User: The target is the iron uptake regulatory protein.

Target sequence: MEERLKCVKQQLQQSSYKLTPQREATLRVLIENESDHLSAEDVYLKVKDKAPEIGLATVYRTLELLAELKIVDKINFGDGVSRFDLKKEGEKHFHHHLVCMECGKVEEIAEDLLPKVEERVENEFNFKILDHRLTFHGICSECQQKKKEV

Starting minibinder sequence: SEVARLLRELQDILDEVRRHPGDEEALDPIIFRLSDVGRRAGRLRSAELLSLLRALYELIYAALIADDDDADELEREFERARRDIDRALARAQ

This is the structural model for those sequences.
Amino acid sequence: MEERLKCVKQQLQQSSYKLTPQREATLRVLIENESDHLSAEDVYLKVKDKAPEIGLATVYRTLELLAELKIVDKINFGDGVSRFDLKKEGEKHFHHHLVCMECGKVEEIAEDLLPKVEERVENEFNFKILDHRLTFHGICSECQQKKKEV
Amino acid sequence: SEVARLLRELQDILDEVRRHPGDEEALDPIIFRLSDVGRRAGRLRSAELLSLLRALYELIYAALIADDDDADELEREFERARRDIDRALARAQ
């Protein structure tokens, strides 16, 4: 937690910005919820729990600043809602996601689901894969459970 | 149709936003209403509807942070957004 805040503080200072208390509150929410792919509204609700004086405009301006400085990624999973993820340091991550079209929950899959497909692409098309993304749109187990009650 | 119903909600949201530029208390609930429309729209996978949603999100946040110097440009953007929504609604009916 605190080491990541120090890193972001240094990145802000390199662009002549300060890590104000308002910016820190927003950033702490992103760090604490890194796997949840929060929208600006989601971040605001969580910031408001801890610092109710901080308004949505302040949260949004912070998220846009962080995205402009490439400290966060602004991502859309095909559901019309923009979400903000902190860029992860140094580690290779598979970008495999499950998006529930009923409740909007996004789950990140920590493993590569497509190694045989990747091998086939490289071998059959003589193509070196540098990166890939995989998003499944469907219905999560909780939403499937609710439908079975009917 | 469900697309047409969501487009009418976008019209209503846009009209409400235009009445309250820079008014954070008035705009906050409108932004949450738009977020709800976005979740419902995701199930339809309409590229046009999603494009209009993104444009409206950007416009509402611009209105949230607007000052007097932005008023004319913001009004032109509202008119453009309204025309785009109206055309999409006409096609969906």

Advisor: All structures and binding outcomes here are computed predictions, not measurements.

User: What happens with R to I at position 43 of the binder?

Advisor: R43, in helix 2, rests against target M101. The variant ranks worse than the start. It has no reliable pose, so the cause is uncertain, though isoleucine may lack the necessary reach.

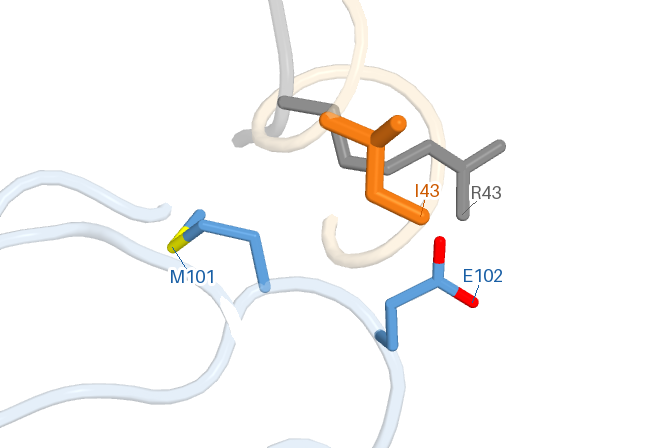
R to I at position 43 near target M101 and E102, with the old side chain gray, the new one orange and target residues blue. Throughout, dashed lines are the polar contacts of just the one model drawn; the text counts only contacts that most of the models share.

User: And L to S at position 64?

Advisor: L64, in helix 3, touches target L56 and A57. Predicted affinity falls. The binder cannot be placed confidently, but small, polar serine probably covers this hydrophobic patch poorly.

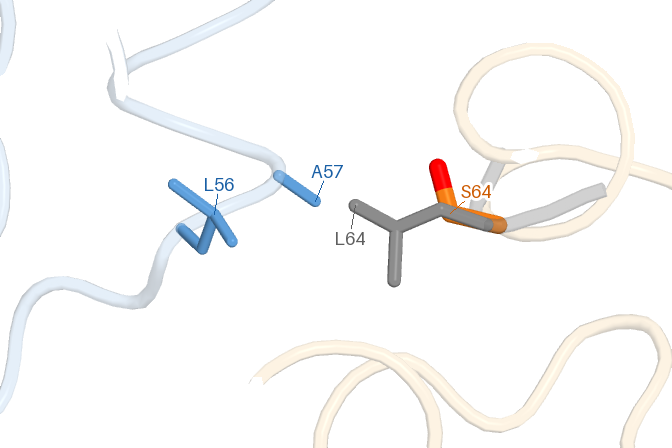
L to S at position 64, overlaid on the earlier pose beside target L56 and A57.

User: What about E to V at position 58?

Advisor: E58, also in helix 3, forms a salt bridge with target K74. The modelled interaction gets weaker. No dependable pose emerges, plausibly because valine cannot supply that charge pair.

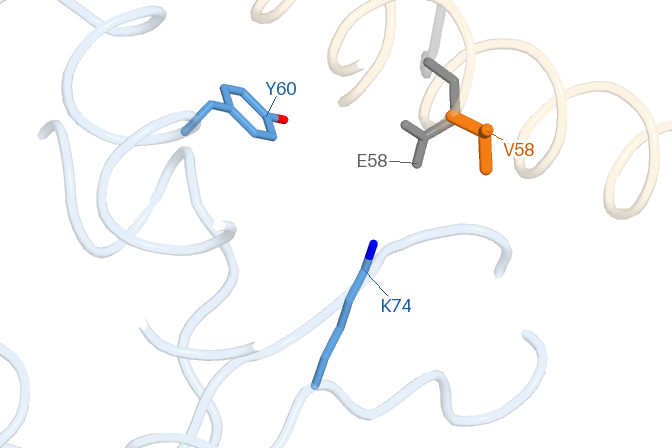
E to V at position 58, with target Y60 and K74.

User: Y to F at position 61?

Advisor: Y61, a turn further along, hydrogen-bonds to target E41 and lies against L56 and Y60. This step ranks worse. Its pose is uncertain, but only the hydroxyl is removed, suggesting that the hydrogen bond matters.

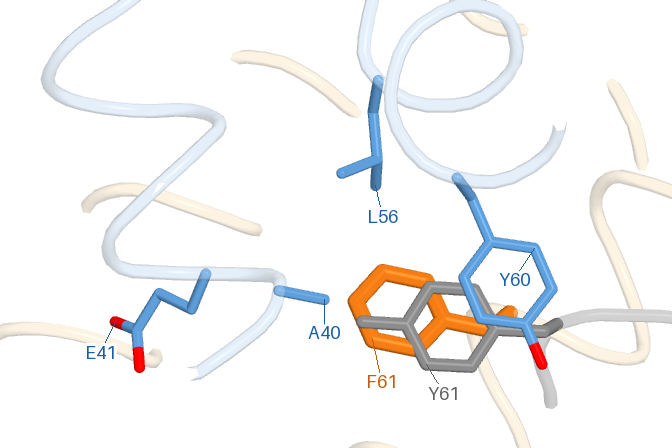
Y to F at position 61, among target E41, L56 and Y60.

User: Suppose E to F at position 24, G to N at position 42 and Y to V at position 57 come together?

Advisor: In helix 2, E24 touches target A57, and G42 grazes target D79 and M101. Y57, in helix 3, brushes target E41, G80 and V81. Predicted affinity falls, so the start remains the working design. With no trustworthy pose and simultaneous substitutions, none can be blamed individually.

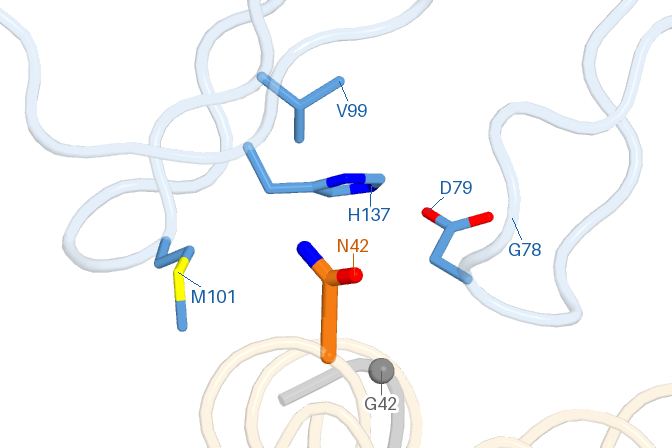
G to N at position 42, near target D79 and M101.

User: What does G to R at position 38 do?

Advisor: G38, in helix 2, hardly reaches target D79. The variant ranks far better and becomes the working design. R38 forms a salt bridge with target D79 and lies along G80 and V81, apparently outweighing the nearby positive charge of target R83. Elsewhere, binder E24 gains contact with target G55 and a hydrogen bond to the A57 backbone, while binder D28 trades packing against target L56 for a hydrogen bond to Y44.

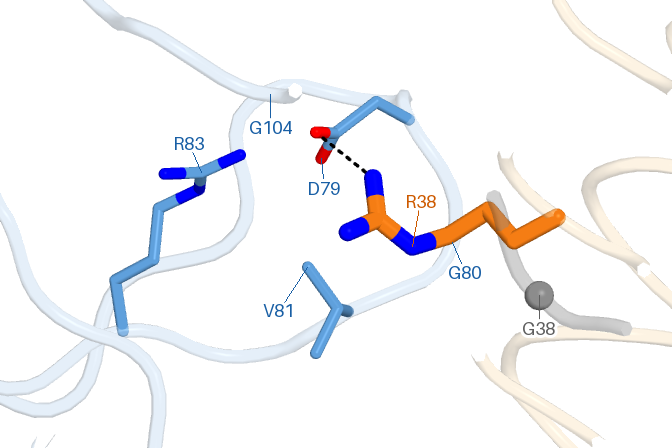
G to R at position 38, with target D79, G80, V81 and R83.

User: And R to Q at position 38?

Advisor: R38 holds target loop residues D79 to V81. Predicted affinity falls sharply, so arginine stays. No convincing pose remains; glutamine is polar but neutral, which points to the lost salt bridge.

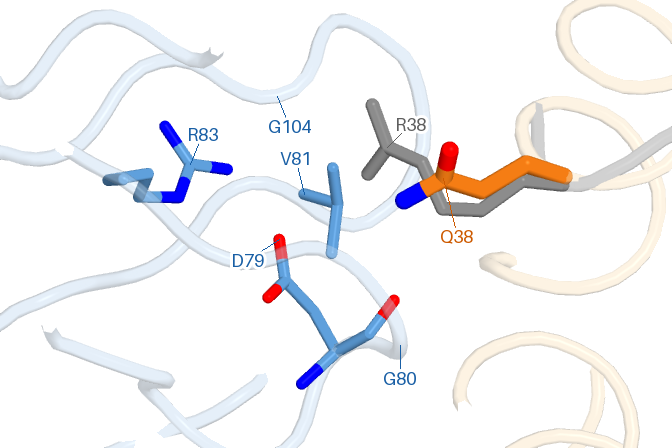
R to Q at position 38, overlaid on the earlier pose near target D79, G80 and V81.

User: How about G to R at position 42?

Advisor: G42 only skims target M101. The modelled interaction gets stronger, and the substitution is kept. R42 meets target M101 and G104 and hydrogen-bonds to the E102 backbone, so its length probably bridges a gap. Binder L50 and R54 also gain contact with target G80 and V81 respectively, while binder Y57 loses its packing against G80.

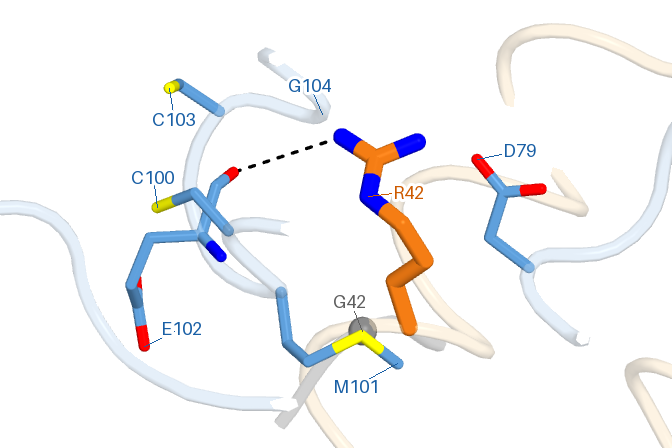
G to R at position 42, beside target M101, E102 and G104.

User: I to V at position 65?

Advisor: I65, in helix 3, sits against target A57, Y60 and R61. The ranking is about the same, and isoleucine stays. Valine loses only the Y60 contact, which seems dispensable here.

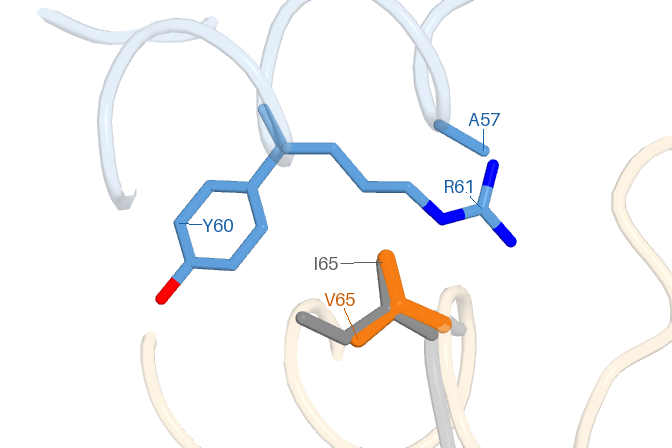
I to V at position 65, with target A57, Y60 and R61.

User: What comes of A to F at position 47?

Advisor: A47, in helix 3, has no consistent target contact. Predicted affinity rises, and F47 joins the working design. Its ring settles against target M101 and H137, probably burying surface that alanine cannot reach.

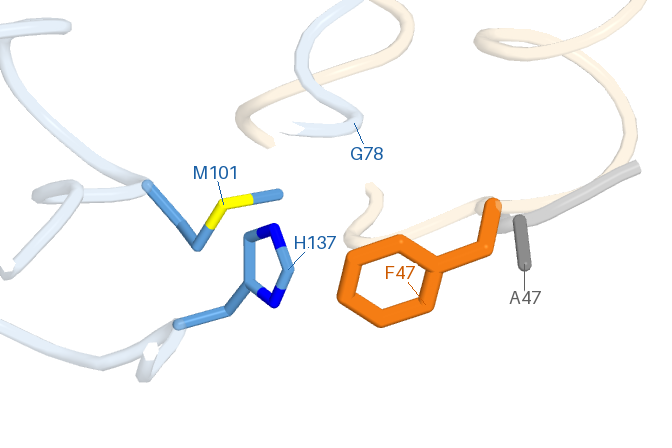
A to F at position 47, near target M101 and H137.

User: And R to L at position 38?

Advisor: R38 now engages both the side chain and backbone of target D79, besides touching G80 and V81. This ranks worse and is dropped. Leucine retains only the G80 contact. Binder R42 shifts to target D79, near R83, giving up G104 and its backbone hydrogen bonds to M101 and E102. A single arginine apparently cannot serve both loops.

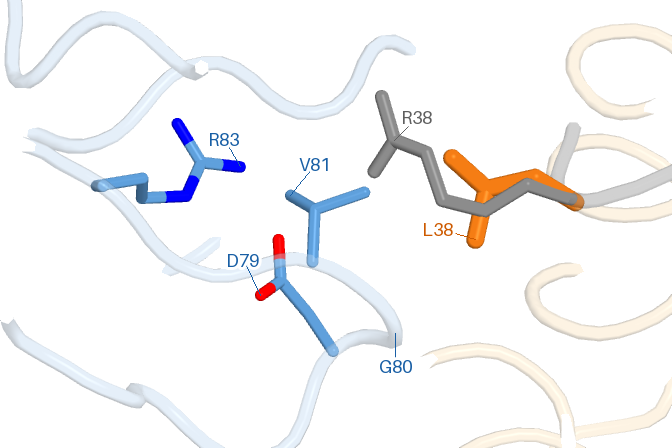
R to L at position 38, with target D79, G80 and V81.

User: R to K at position 45?

Advisor: R45, in a binder loop, forms a salt bridge with target E102, close to the target's positive K147. Predicted affinity holds about level, so the working design is unchanged. Lysine keeps the bridge, likely making the two interchangeable.

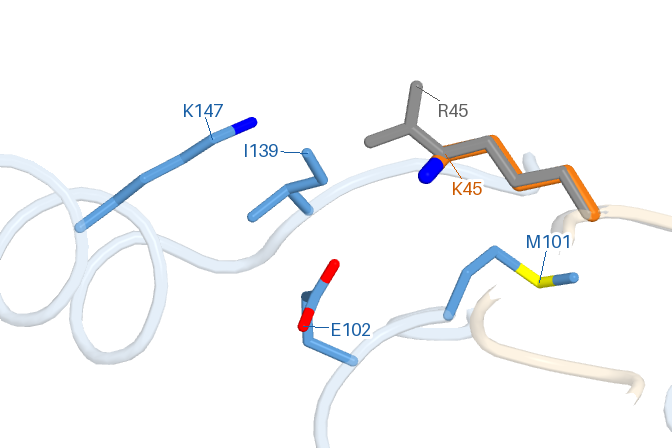
R to K at position 45, near target E102 and K147.

User: What about L to A at position 53?

Advisor: L53, in helix 3, just grazes target G80. The ranking hardly moves, and leucine stays. Alanine grazes it too, while binder R42 adds contact with target C103. Position 53 appears peripheral.

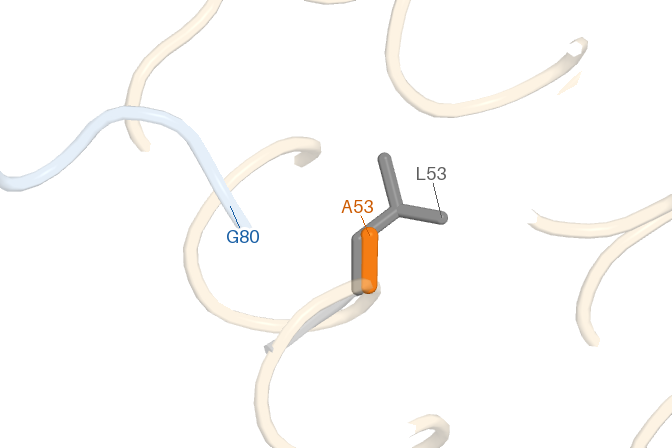
L to A at position 53, beside target G80.

User: How do D to V at position 28, R to Y at position 45 and R to H at position 54 fare together?

Advisor: D28, in helix 2, brushes target Y44 and L56, and binder R45 pairs with target E102. R54, in helix 3, touches target N76, G80 and V81, with a backbone-to-backbone hydrogen bond to G80. The combination ranks better, and all three carry forward.

V28 rests against target L56. Y45 touches target M101 and hydrogen-bonds to E102, without placing a positive charge near K147. H54 keeps the earlier contacts and adds a hydrogen bond to target S82, while binder E24 loses its bond to target A57. Any of the three could help, but this step cannot separate them.

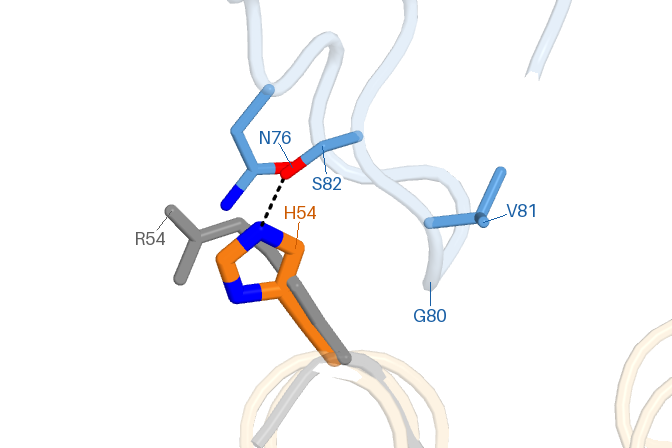
R to H at position 54, with target N76, G80, V81 and S82.

User: And R to H at position 38, L to Q at position 50 and Y to R at position 61?

Advisor: R38 grips target D79 to V81, and L50, in helix 3, touches target D79 and G80. Y61 contacts target A40, E41, L56 and Y60, hydrogen-bonding to E41. The modelled interaction gets weaker, so none is kept.

H38 lacks the salt bridge, and Q50 loses target G80. Binder R61 pairs with target E41 but leaves A40 and L56 and sits near positive K74. Binder R43 and Y45 lose hydrogen bonds to target E102, and F47 loses target M101. Together these losses probably outweigh the gains, which include binder E24 bonding to target A57 and binder L64 reaching target Y60.

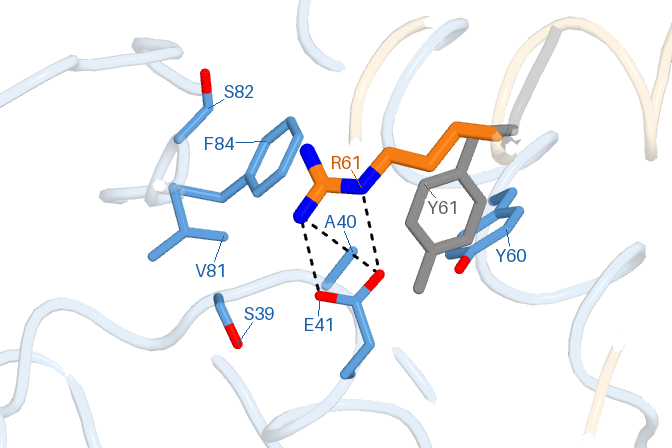
Y to R at position 61, near target A40, E41 and Y60.

User: Y to F at position 45?

Advisor: Y45 lies against target M101 and hydrogen-bonds to E102. Predicted affinity is essentially unchanged, and tyrosine stays. F45 keeps only the M101 contact, and binder E24 loses contact with target L56. The hydroxyl seems to add little here.

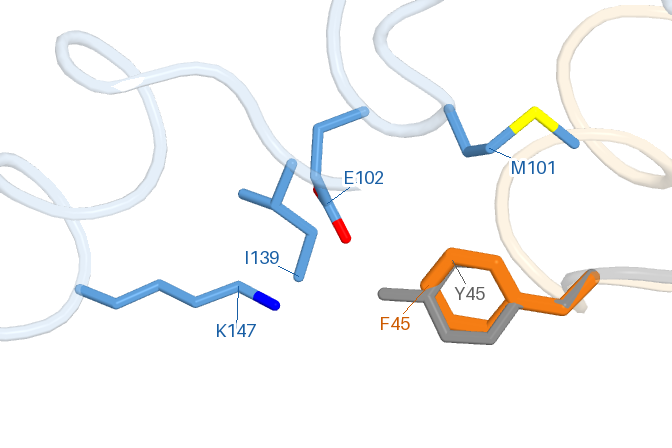
Y to F at position 45, with target M101 and E102.

User: What does H to N at position 54 do?

Advisor: H54 touches target N76, G80 and V81, with hydrogen bonds to G80 and S82. It ranks about the same, leaving histidine in place. Asparagine loses target N76 but keeps the G80 bond and bonds to the V81 and S82 backbone, which may compensate.

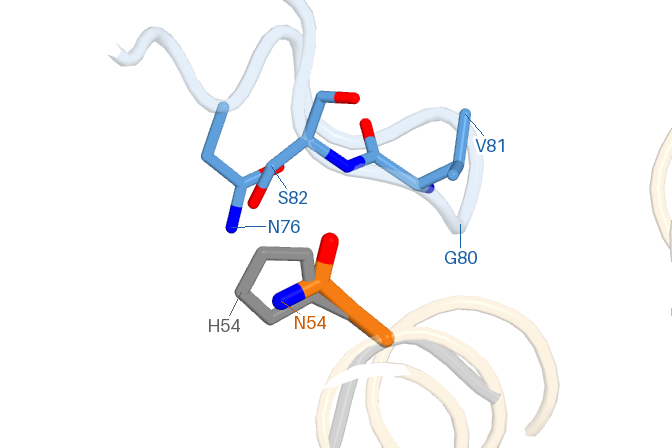
H to N at position 54, among target N76, G80, V81 and S82.

User: Which design ranks best overall, and what does this target want?

Advisor: The best carries V28, R38, R42, Y45, F47 and H54. It ranks far better than the start, and its interface is confidently predicted.

Its sequence: SEVARLLRELQDILDEVRRHPGDEEALVPIIFRLSDVRRRARRLYSFELLSLLHALYELIYAALIADDDDADELEREFERARRDIDRALARAQ

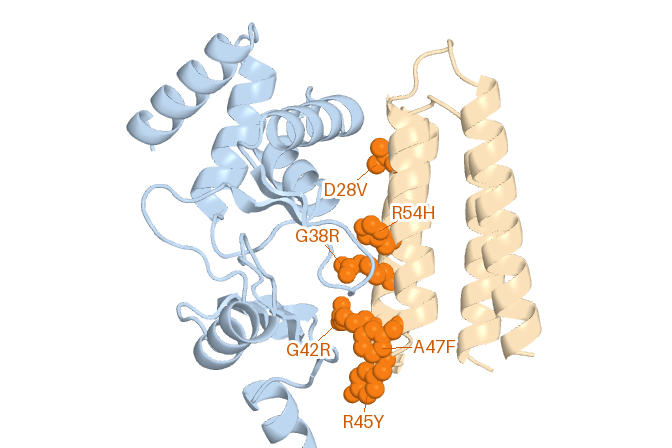
The final complex, with the target pale blue, the binder pale orange and side chains that differ from the start as orange spheres.

The predictions favor long side chains that reach the target's loops: above all arginine at binder position 38 for target D79, then arginine at 42 for the backbone around target E102, and phenylalanine at 47 for target M101 and H137. They also favor keeping binder R43 near target E102, acidic E58 opposite target K74, the Y61 hydroxyl for target E41, and hydrophobic L64 over target L56 and A57. Binder I31 and F32 add packing around target E41, though neither is varied.

There is latitude on the binder for tyrosine or phenylalanine at 45, leucine or alanine at 53, histidine or asparagine at 54, and isoleucine or valine at 65. The predictions disfavor removing the charge at 38, 43 or 58, dropping the hydroxyl at 61, and putting a small polar residue at 64.